Interviewer: What is the target?

Designer: A putative pterin-4-alpha-carbinolamine dehydratase from Alphaproteobacteria, possibly just one domain. The site spans a helix, several strands and nearby loops.

Interviewer: The target sequence is: MYKKLNLEELLTTLSGWQEVDGREAIYKKITFKDFDEAFKAMIKIAEKAQQMNHHPEWFNVYNKLEITLTTHDAGGVTSYDQELASFIDAVCN

The starting antibody Fv is: VH: QVQLQQSGAELVKPGASVKISCKASGVSLTTHTINWVKQRPGKGLEWIGQILIADGDTNYNGKFKGKATLTADKSSSTAYMQLSSLSSEDSAVYFCARVLVTPYGPSMGYWGQGTSVTVSS VL: DIQMTQTTSSLSASLGDRVTISCRASQDIYYDLNWYQQKPDGTVKLLIYYTSYLVSGVPSRFSGSGSGTDYSLTISNLEQEDIATYFCQQDTGGPKTFGGGTKLEIK

The two are predicted to dock like this:
């Protein structure tokens, strides 16, 4: 069973993720050089998400990718969100 | 209602540095991004950069690299902007703004009162 | 960098009027456009985010629209408290950039 994390502590271990207002979720906006780079990153993230059976809420337009992570069953942010966020940081930084 | 409080007005000499603080009353800014914006009369608004207090992550407008340095103190939940090698071009009002993260992305939702910096010889 | 242009720097209107403030981007910004109000005392507020979404507490007489490179802010039934300078701002890519502002005055 997953446990909700303390957001202030979690965010110190991540890069560029911030709290969503009015919702227990974390958010990052990533701007790539172009669509090709955004799409390559999305492919890698999708593979990881599917492996974890834990999927982001995300939006892409051209070179912009906005990603929101939360664990719906827990009503908040858990170690699953932390793991996927850390992977996203590694792929996109 | 979130209210950001900035440090007071500064009157400084050319070549000096100044450090402006930004803090919220009664709420933590640690989990959100703080933006800094410059306003000179007749020049409109210019985005300087941003800092996420939780991890110290910064992003600068290239125009202000070398001029502005954004830092934060997690324990006091305070953001800072230092302006170096001041000249008359740096005389302006400087705002901090906390991001409001909406379903459609971040926006500068909560603004401080502004800090006037006057550089005079 | 994406340049934002507000070609009208000053606008005079009467109480009760409907006014429209225009904003043009140098390239497509995909609706990622915010509007800010700066009152004469210098205080700044976010009015509208992502082209057309009103911030909670903003009067419904404010509305935003646009697409591609062309965006606008409309104020219906102009009131005295709407005397301010209005700035558009994009957040699509590169540094965040603002329009030059449109100062609204009551004649």
């Amino acid at each position: 069973m997953y446990k909700k994390l303390n957001l202030e502590e979690l965010l110190t271990t991540l890069s560029g993720w911030q709290e969503v207002d009015g919702r227990e979720a974390i958010y990052k906006k990533i701007t790539f050089k172009d669509f090709d780079e955004a799409f390559k990153a999305m492919i890698k993230i999708a593979e990881k998400a599917q492996q974890m059976n834990h999927h982001p809420e995300w939006f892409n337009v051209y070179n912009k990718l906005e990603i929101t992570l939360t664990t719906h069953d827990a009503g908040g942010v858990t170690s699953y969100d932390q793991e996927l966020a850390s992977f996203i940081d590694a792929v996109c930084n | 209602q979130v209210q950001l409080q900035q440090s007071g007005a500064e009157l400084v000499k050319p070549g000096a540095s100044v450090k402006i603080s930004c803090k919220a009353s009664g709420v933590s800014l640690t989990t959100h991004t703080i933006n800094w914006v410059k306003q000179r009369p007749g020049k409109g608004l210019e985005w300087i950069g941003q800092i996420l207090i939780a991890d110290g992550d910064t992003n600068y407008n290239g125009k202000f690299k070398g001029k502005a340095t954004l830092t934060a103190d997690k324990s006091s939940s305070t953001a800072y902007m230092q302006l170096s090698s001041l000249s008359s071009e740096d005389s302006a009002v400087y705002f901090c703004a906390r991001v409001l993260v909406t379903p459609y992305g971040p926006s500068m939702g909560y603004w401080g009162q502004g800090t006037s910096v006057t550089v005079s010889s | 960098d994406i340049q934002m242009t507000q070609t009208t720097s000053s606008l005079s209107a009467s109480l009760g009027d409907r006014v429209t403030i225009s904003c043009r981007a140098s390239q497509d910004i995909y609706y990622d456009l915010n509007w800010y109000q700066q009152k004469p005392d210098g205080t700044v507020k976010l009015l509208i985010y992502y082209t057309s979404y009103l911030v909670s507490g903003v009067p419904s007489r404010f509305s935003g629209s646009g697409s591609g490179t062309d965006y606008s802010l409309t104020i219906s039934n102009l009131e005295q408290e709407d005397i301010a300078t209005y700035f558009c701002q994009q957040d699509t890519g590169g540094p965040k950039t603002f329009g030059g502002g449109t100062k609204l005055e009551i004649k």

Numbering is sequential along each chain, and residues not called heavy or light are the target's.

Designer: The structures and binding effects are a prediction model's estimates, not measurements.

Interviewer: The first step pairs heavy T31->P with heavy A54->I. The threonine, in CDR-H1, contacts E8 and L11 and hydrogen-bonds to E19; the alanine, in CDR-H2, rests on L11. Does this weaken the interaction?

Designer: Yes, it is predicted to weaken. Isoleucine reaches E8, L11 and T12, but proline loses the side-chain bond to E19 and the helix contacts. Neighbors also release E8, so a loosened CDR-H1 may be responsible.

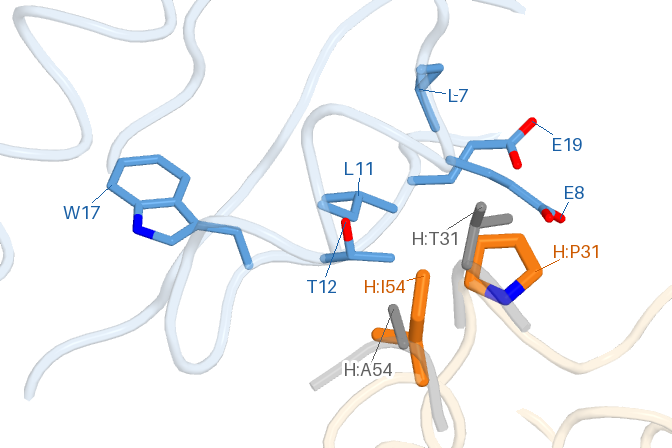
Heavy T31->P and A54->I near E8, L11, T12 and E19, with old side chains gray, new ones orange and target residues blue. Here and below, any dashes link polar atoms that lie close in one sampled model; only those that persist from model to model count as bonds in the text.

Interviewer: Next come heavy D57->E, where aspartate lies against G16, and heavy Y104->R, where the CDR-H3 tyrosine grazes E66. Would skipping them mean missing a better binder?

Designer: Yes, predicted binding improves, and both enter the baseline. The longer glutamate hydrogen-bonds to the G16 backbone, while arginine lies against F59. Either could explain the gain.

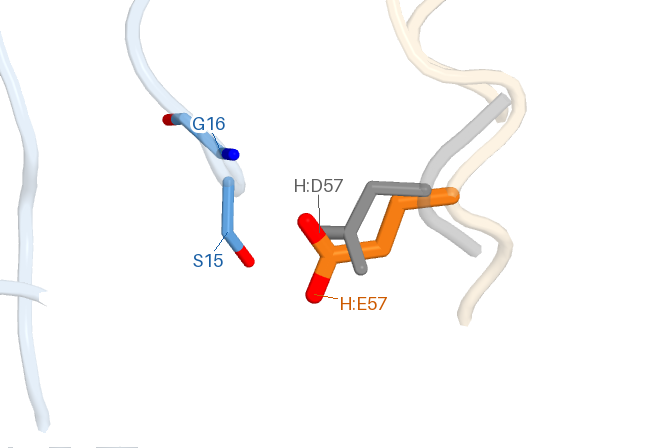
Heavy D57->E beside S15 and G16.

Interviewer: Heavy L100, in CDR-H3, leans on D21. What does L100->Y do to binding?

Designer: Nothing notable in the prediction. Tyrosine makes the same contact, so its ring apparently adds little. Leucine stays.

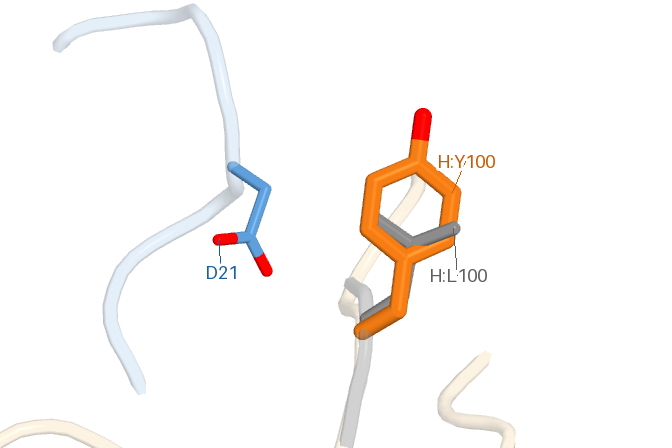
Heavy L100->Y beside D21.

Interviewer: Heavy P106 sits against Y27. Assume P106->A is introduced. Is binding predicted to drop?

Designer: No, it's predicted to rise, so alanine joins the baseline. It only brushes Q18 and Y27, but the heavy G105 backbone now hydrogen-bonds to Y27. Removing the rigid proline probably lets the loop settle.

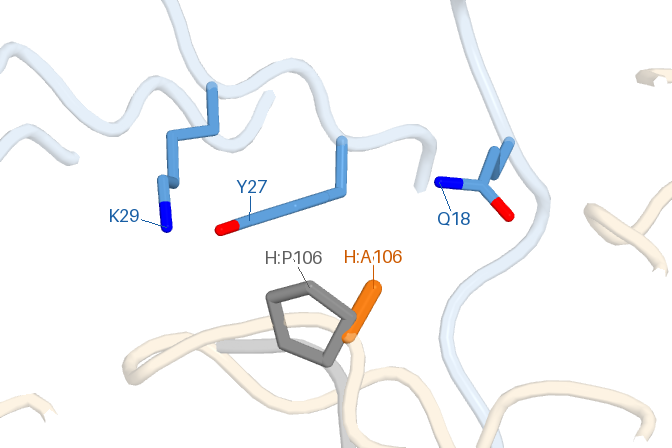
Heavy P106->A with Q18, Y27 and K29.

Interviewer: Heavy H32 hydrogen-bonds to D21 and the E19 backbone, and heavy A54 touches L11. Can you tell me whether H32->V with A54->S improves or worsens binding?

Designer: It worsens modelled binding. Serine still touches L11, but valine hardly reaches Q18 and E19 and cannot replace histidine's bonds, the likelier cost.

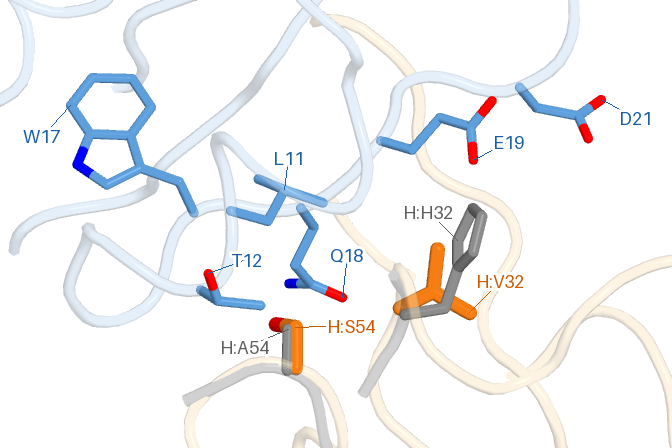
Heavy H32->V and A54->S near L11, Q18, E19 and D21.

Interviewer: Take heavy T31->V with heavy D55->L. Threonine bonds to E19, and the CDR-H2 aspartate to the G16 backbone. Does the pair weaken the interaction?

Designer: Yes, the predicted loss is large. Valine keeps the packing and backbone bond but lacks the hydroxyl for E19, and leucine rests on T12 instead of bonding to G16. Heavy H32 also loses its D21 bond. Both positions may need polar groups, though their effects can't be separated.

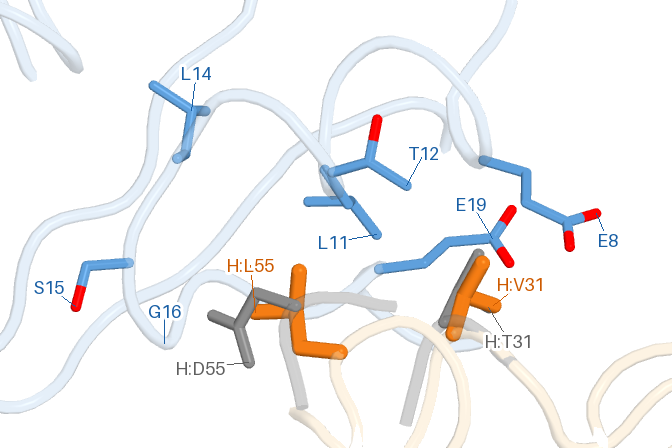
Heavy T31->V and D55->L near T12, G16 and E19.

Interviewer: Heavy R98, at the base of CDR-H3, forms a salt bridge with D21. I'm tempted to drop R98->N from the panel. Would I miss a better binder?

Designer: No, drop it; predicted binding falls sharply. Asparagine, short and neutral, makes no lasting target contact. As the only replacement here, it points to the importance of that charge pair.

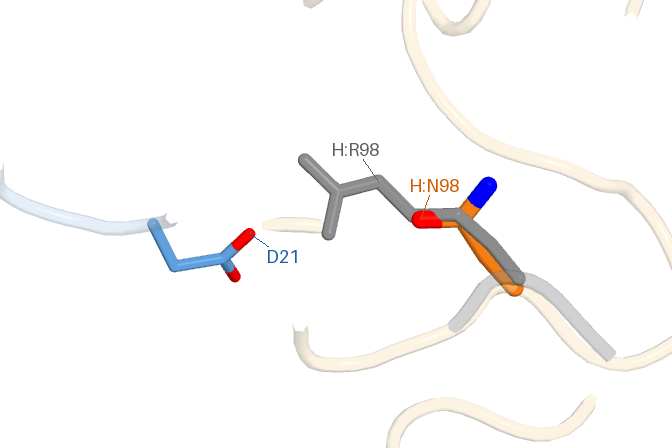
Heavy R98->N with D21.

Interviewer: Heavy T102 grazes Y27, and the heavy G105 backbone bonds to Y27 and E66. What do T102->V and G105->V together do?

Designer: They weaken computed binding. Heavy V102 has no stable contact, and heavy V105 only skims Y27 and E66. A branched side chain may prevent the backbone shape glycine allows.

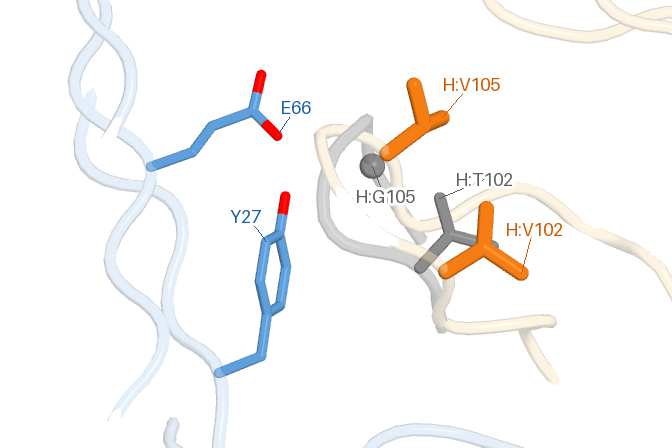
Heavy G105->V and T102->V with Y27 and E66.

Interviewer: Heavy V101 nestles among Q18, E19, V20 and Y27, with backbone bonds to D21. Light Y30, in CDR-L1, covers V61 and Y62. With heavy V101->A and light Y30->F, is binding predicted to drop?

Designer: Yes, it's predicted to drop. Phenylalanine preserves the tyrosine's contacts. Alanine keeps the D21 bonds but gives up E19 and V20, and CDR-H1 loses hydrogen bonds. I suspect the smaller side chain underfills its space.

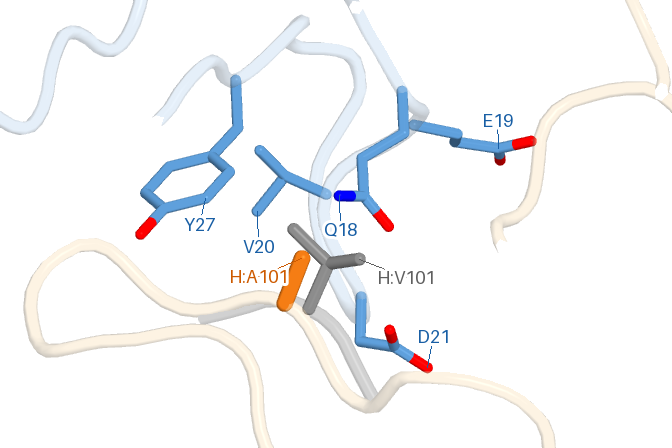
Heavy V101->A among Q18, E19, V20, D21 and Y27.

Interviewer: Heavy E57 bonds to the G16 backbone, while heavy T102 just reaches Y27. Is E57->K with T102->K better or worse?

Designer: Neither; the prediction looks neutral, and the baseline stands. Heavy K57 loses its bond and approaches the like-charged K28, while heavy K102 bonds to the D21 backbone. These effects may cancel.

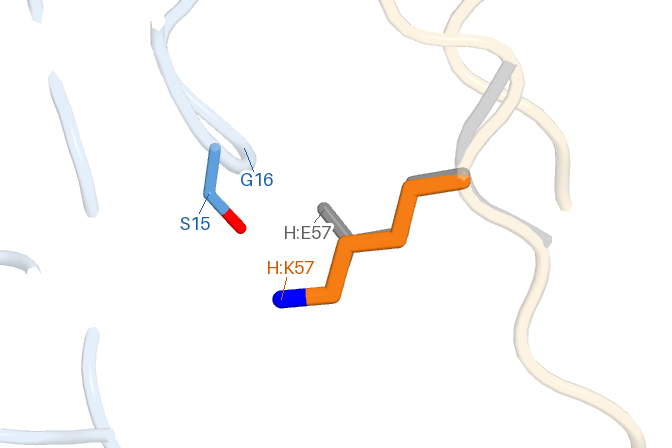
Heavy E57->K beside S15 and G16.

Interviewer: Heavy T33 bonds to Q18 through both backbone and side chain, and heavy D55 to the G16 backbone. Does T33->F with D55->N weaken the interaction?

Designer: No, it is predicted to tighten, and both are carried forward. Phenylalanine keeps the backbone bond and lies over G16 and Q18. Asparagine bonds to the L11 and L14 backbones, plausibly because its amide can donate to carbonyls. Heavy E57 also picks up S15. Neither replacement can claim the credit alone.

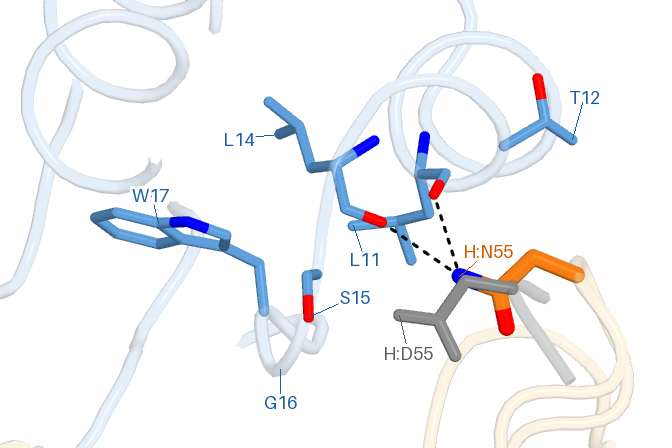
Heavy D55->N near L11, L14, S15 and G16.

Interviewer: Light D32, in CDR-L1, forms salt bridges with K29 and K64. Would leaving out D32->E cost me a better binder?

Designer: No, it's expected to bind about the same, so aspartate stays. Glutamate keeps the K29 bridge but merely touches K64 and nears the negative E66. Light D91 loses its own K29 bridge. The contacts don't explain why these losses cost so little.

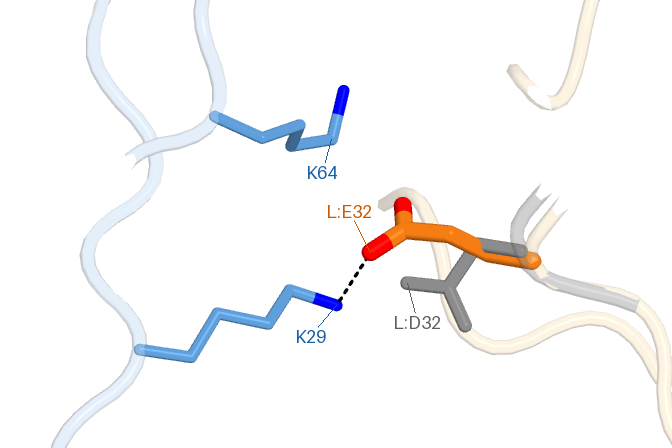
Light D32->E with K29 and K64.

Interviewer: Light T92, in CDR-L3, touches K64 and makes a backbone bond to the target's T31. What does T92->S do?

Designer: Predicted binding holds steady, and threonine remains. Serine hydrogen-bonds to K64 while light D32 loses its bridge there, perhaps an even exchange.

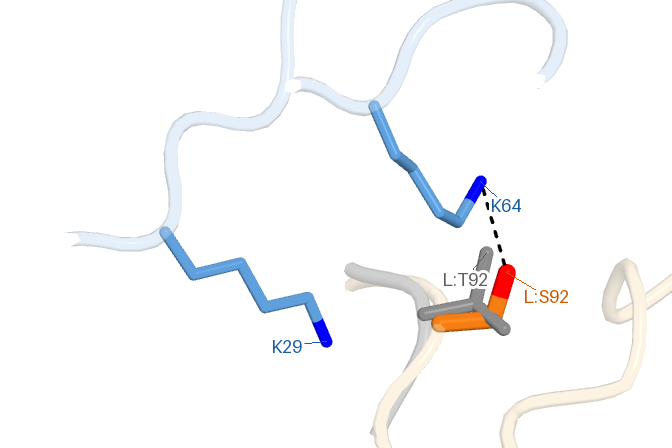
Light T92->S with K29 and K64.

Interviewer: Suppose heavy R98->I comes with heavy P103->S. Arginine pairs with D21, and proline lightly touches Y27, E66 and T68. Is binding predicted to fall?

Designer: Yes, it's predicted to fall. Neither new residue keeps a target contact, and heavy H32 loses its bonds to E19 and D21. That fits the earlier cost of removing this arginine, though serine may contribute.

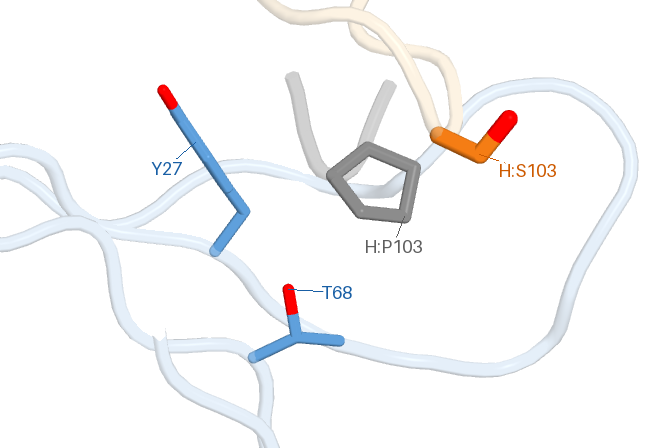
Heavy P103->S with Y27 and T68.

Interviewer: Consider heavy V101->W with heavy T102->A. Valine fits against Q18 through V20 and Y27, which threonine grazes. Does binding improve or worsen?

Designer: It worsens in the model. Tryptophan retains V20 and Y27 but loses Q18, E19 and the backbone-to-backbone bond with D21, while alanine has no persistent contact. The ring is probably too bulky.

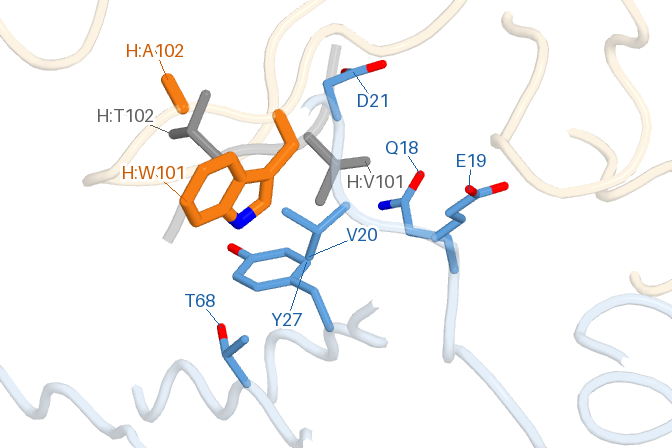
Heavy V101->W and T102->A near Q18, E19, V20, D21 and Y27.

Interviewer: Which design comes out best overall?

Designer: The one carrying heavy T33->F, D55->N, D57->E, Y104->R and P106->A. It is predicted to bind far better than the start, with a confidently modelled interface.

Its sequence is: VH: QVQLQQSGAELVKPGASVKISCKASGVSLTTHFINWVKQRPGKGLEWIGQILIANGETNYNGKFKGKATLTADKSSSTAYMQLSSLSSEDSAVYFCARVLVTPRGASMGYWGQGTSVTVSS VL: DIQMTQTTSSLSASLGDRVTISCRASQDIYYDLNWYQQKPDGTVKLLIYYTSYLVSGVPSRFSGSGSGTDYSLTISNLEQEDIATYFCQQDTGGPKTFGGGTKLEIK

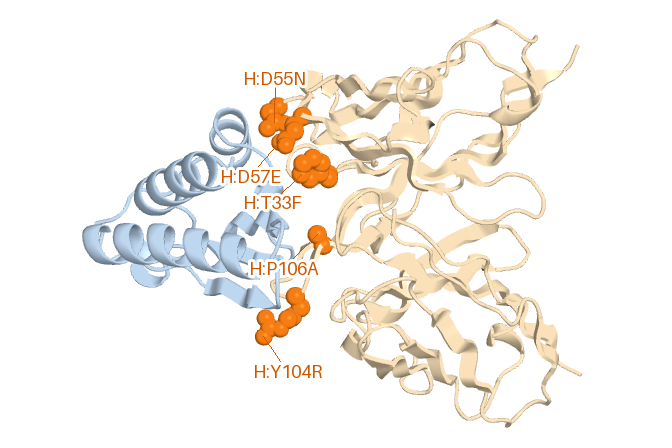
The final complex, with the target pale blue, the binder pale orange and side chains that differ from the start as orange spheres.

Interviewer: So what does this target want from a binder?

Designer: The predictions favor a long, positive side chain at heavy 98 for D21, and relief from proline at heavy 106. Those lessons rest on single replacements.

Paired changes suggest keeping hydrogen-bonding side chains at heavy 31 and 32 for E19 and D21, a mid-sized hydrophobic one at heavy 101 and glycine at heavy 105. They also favor an aromatic at heavy 33 together with an amide at heavy 55, and glutamate at heavy 57 together with arginine at heavy 104.

The light chain supplies an aromatic at 30 for V61 and Y62, and acids at 32 and 91 facing the target's lysines. Light 32, light 92 and heavy 100 tolerate the alternatives tried. Avoid removing the charge partner of D21, trading the polar contacts at heavy 31, 32 and 55 for hydrophobic ones, or making heavy 101 much smaller or larger.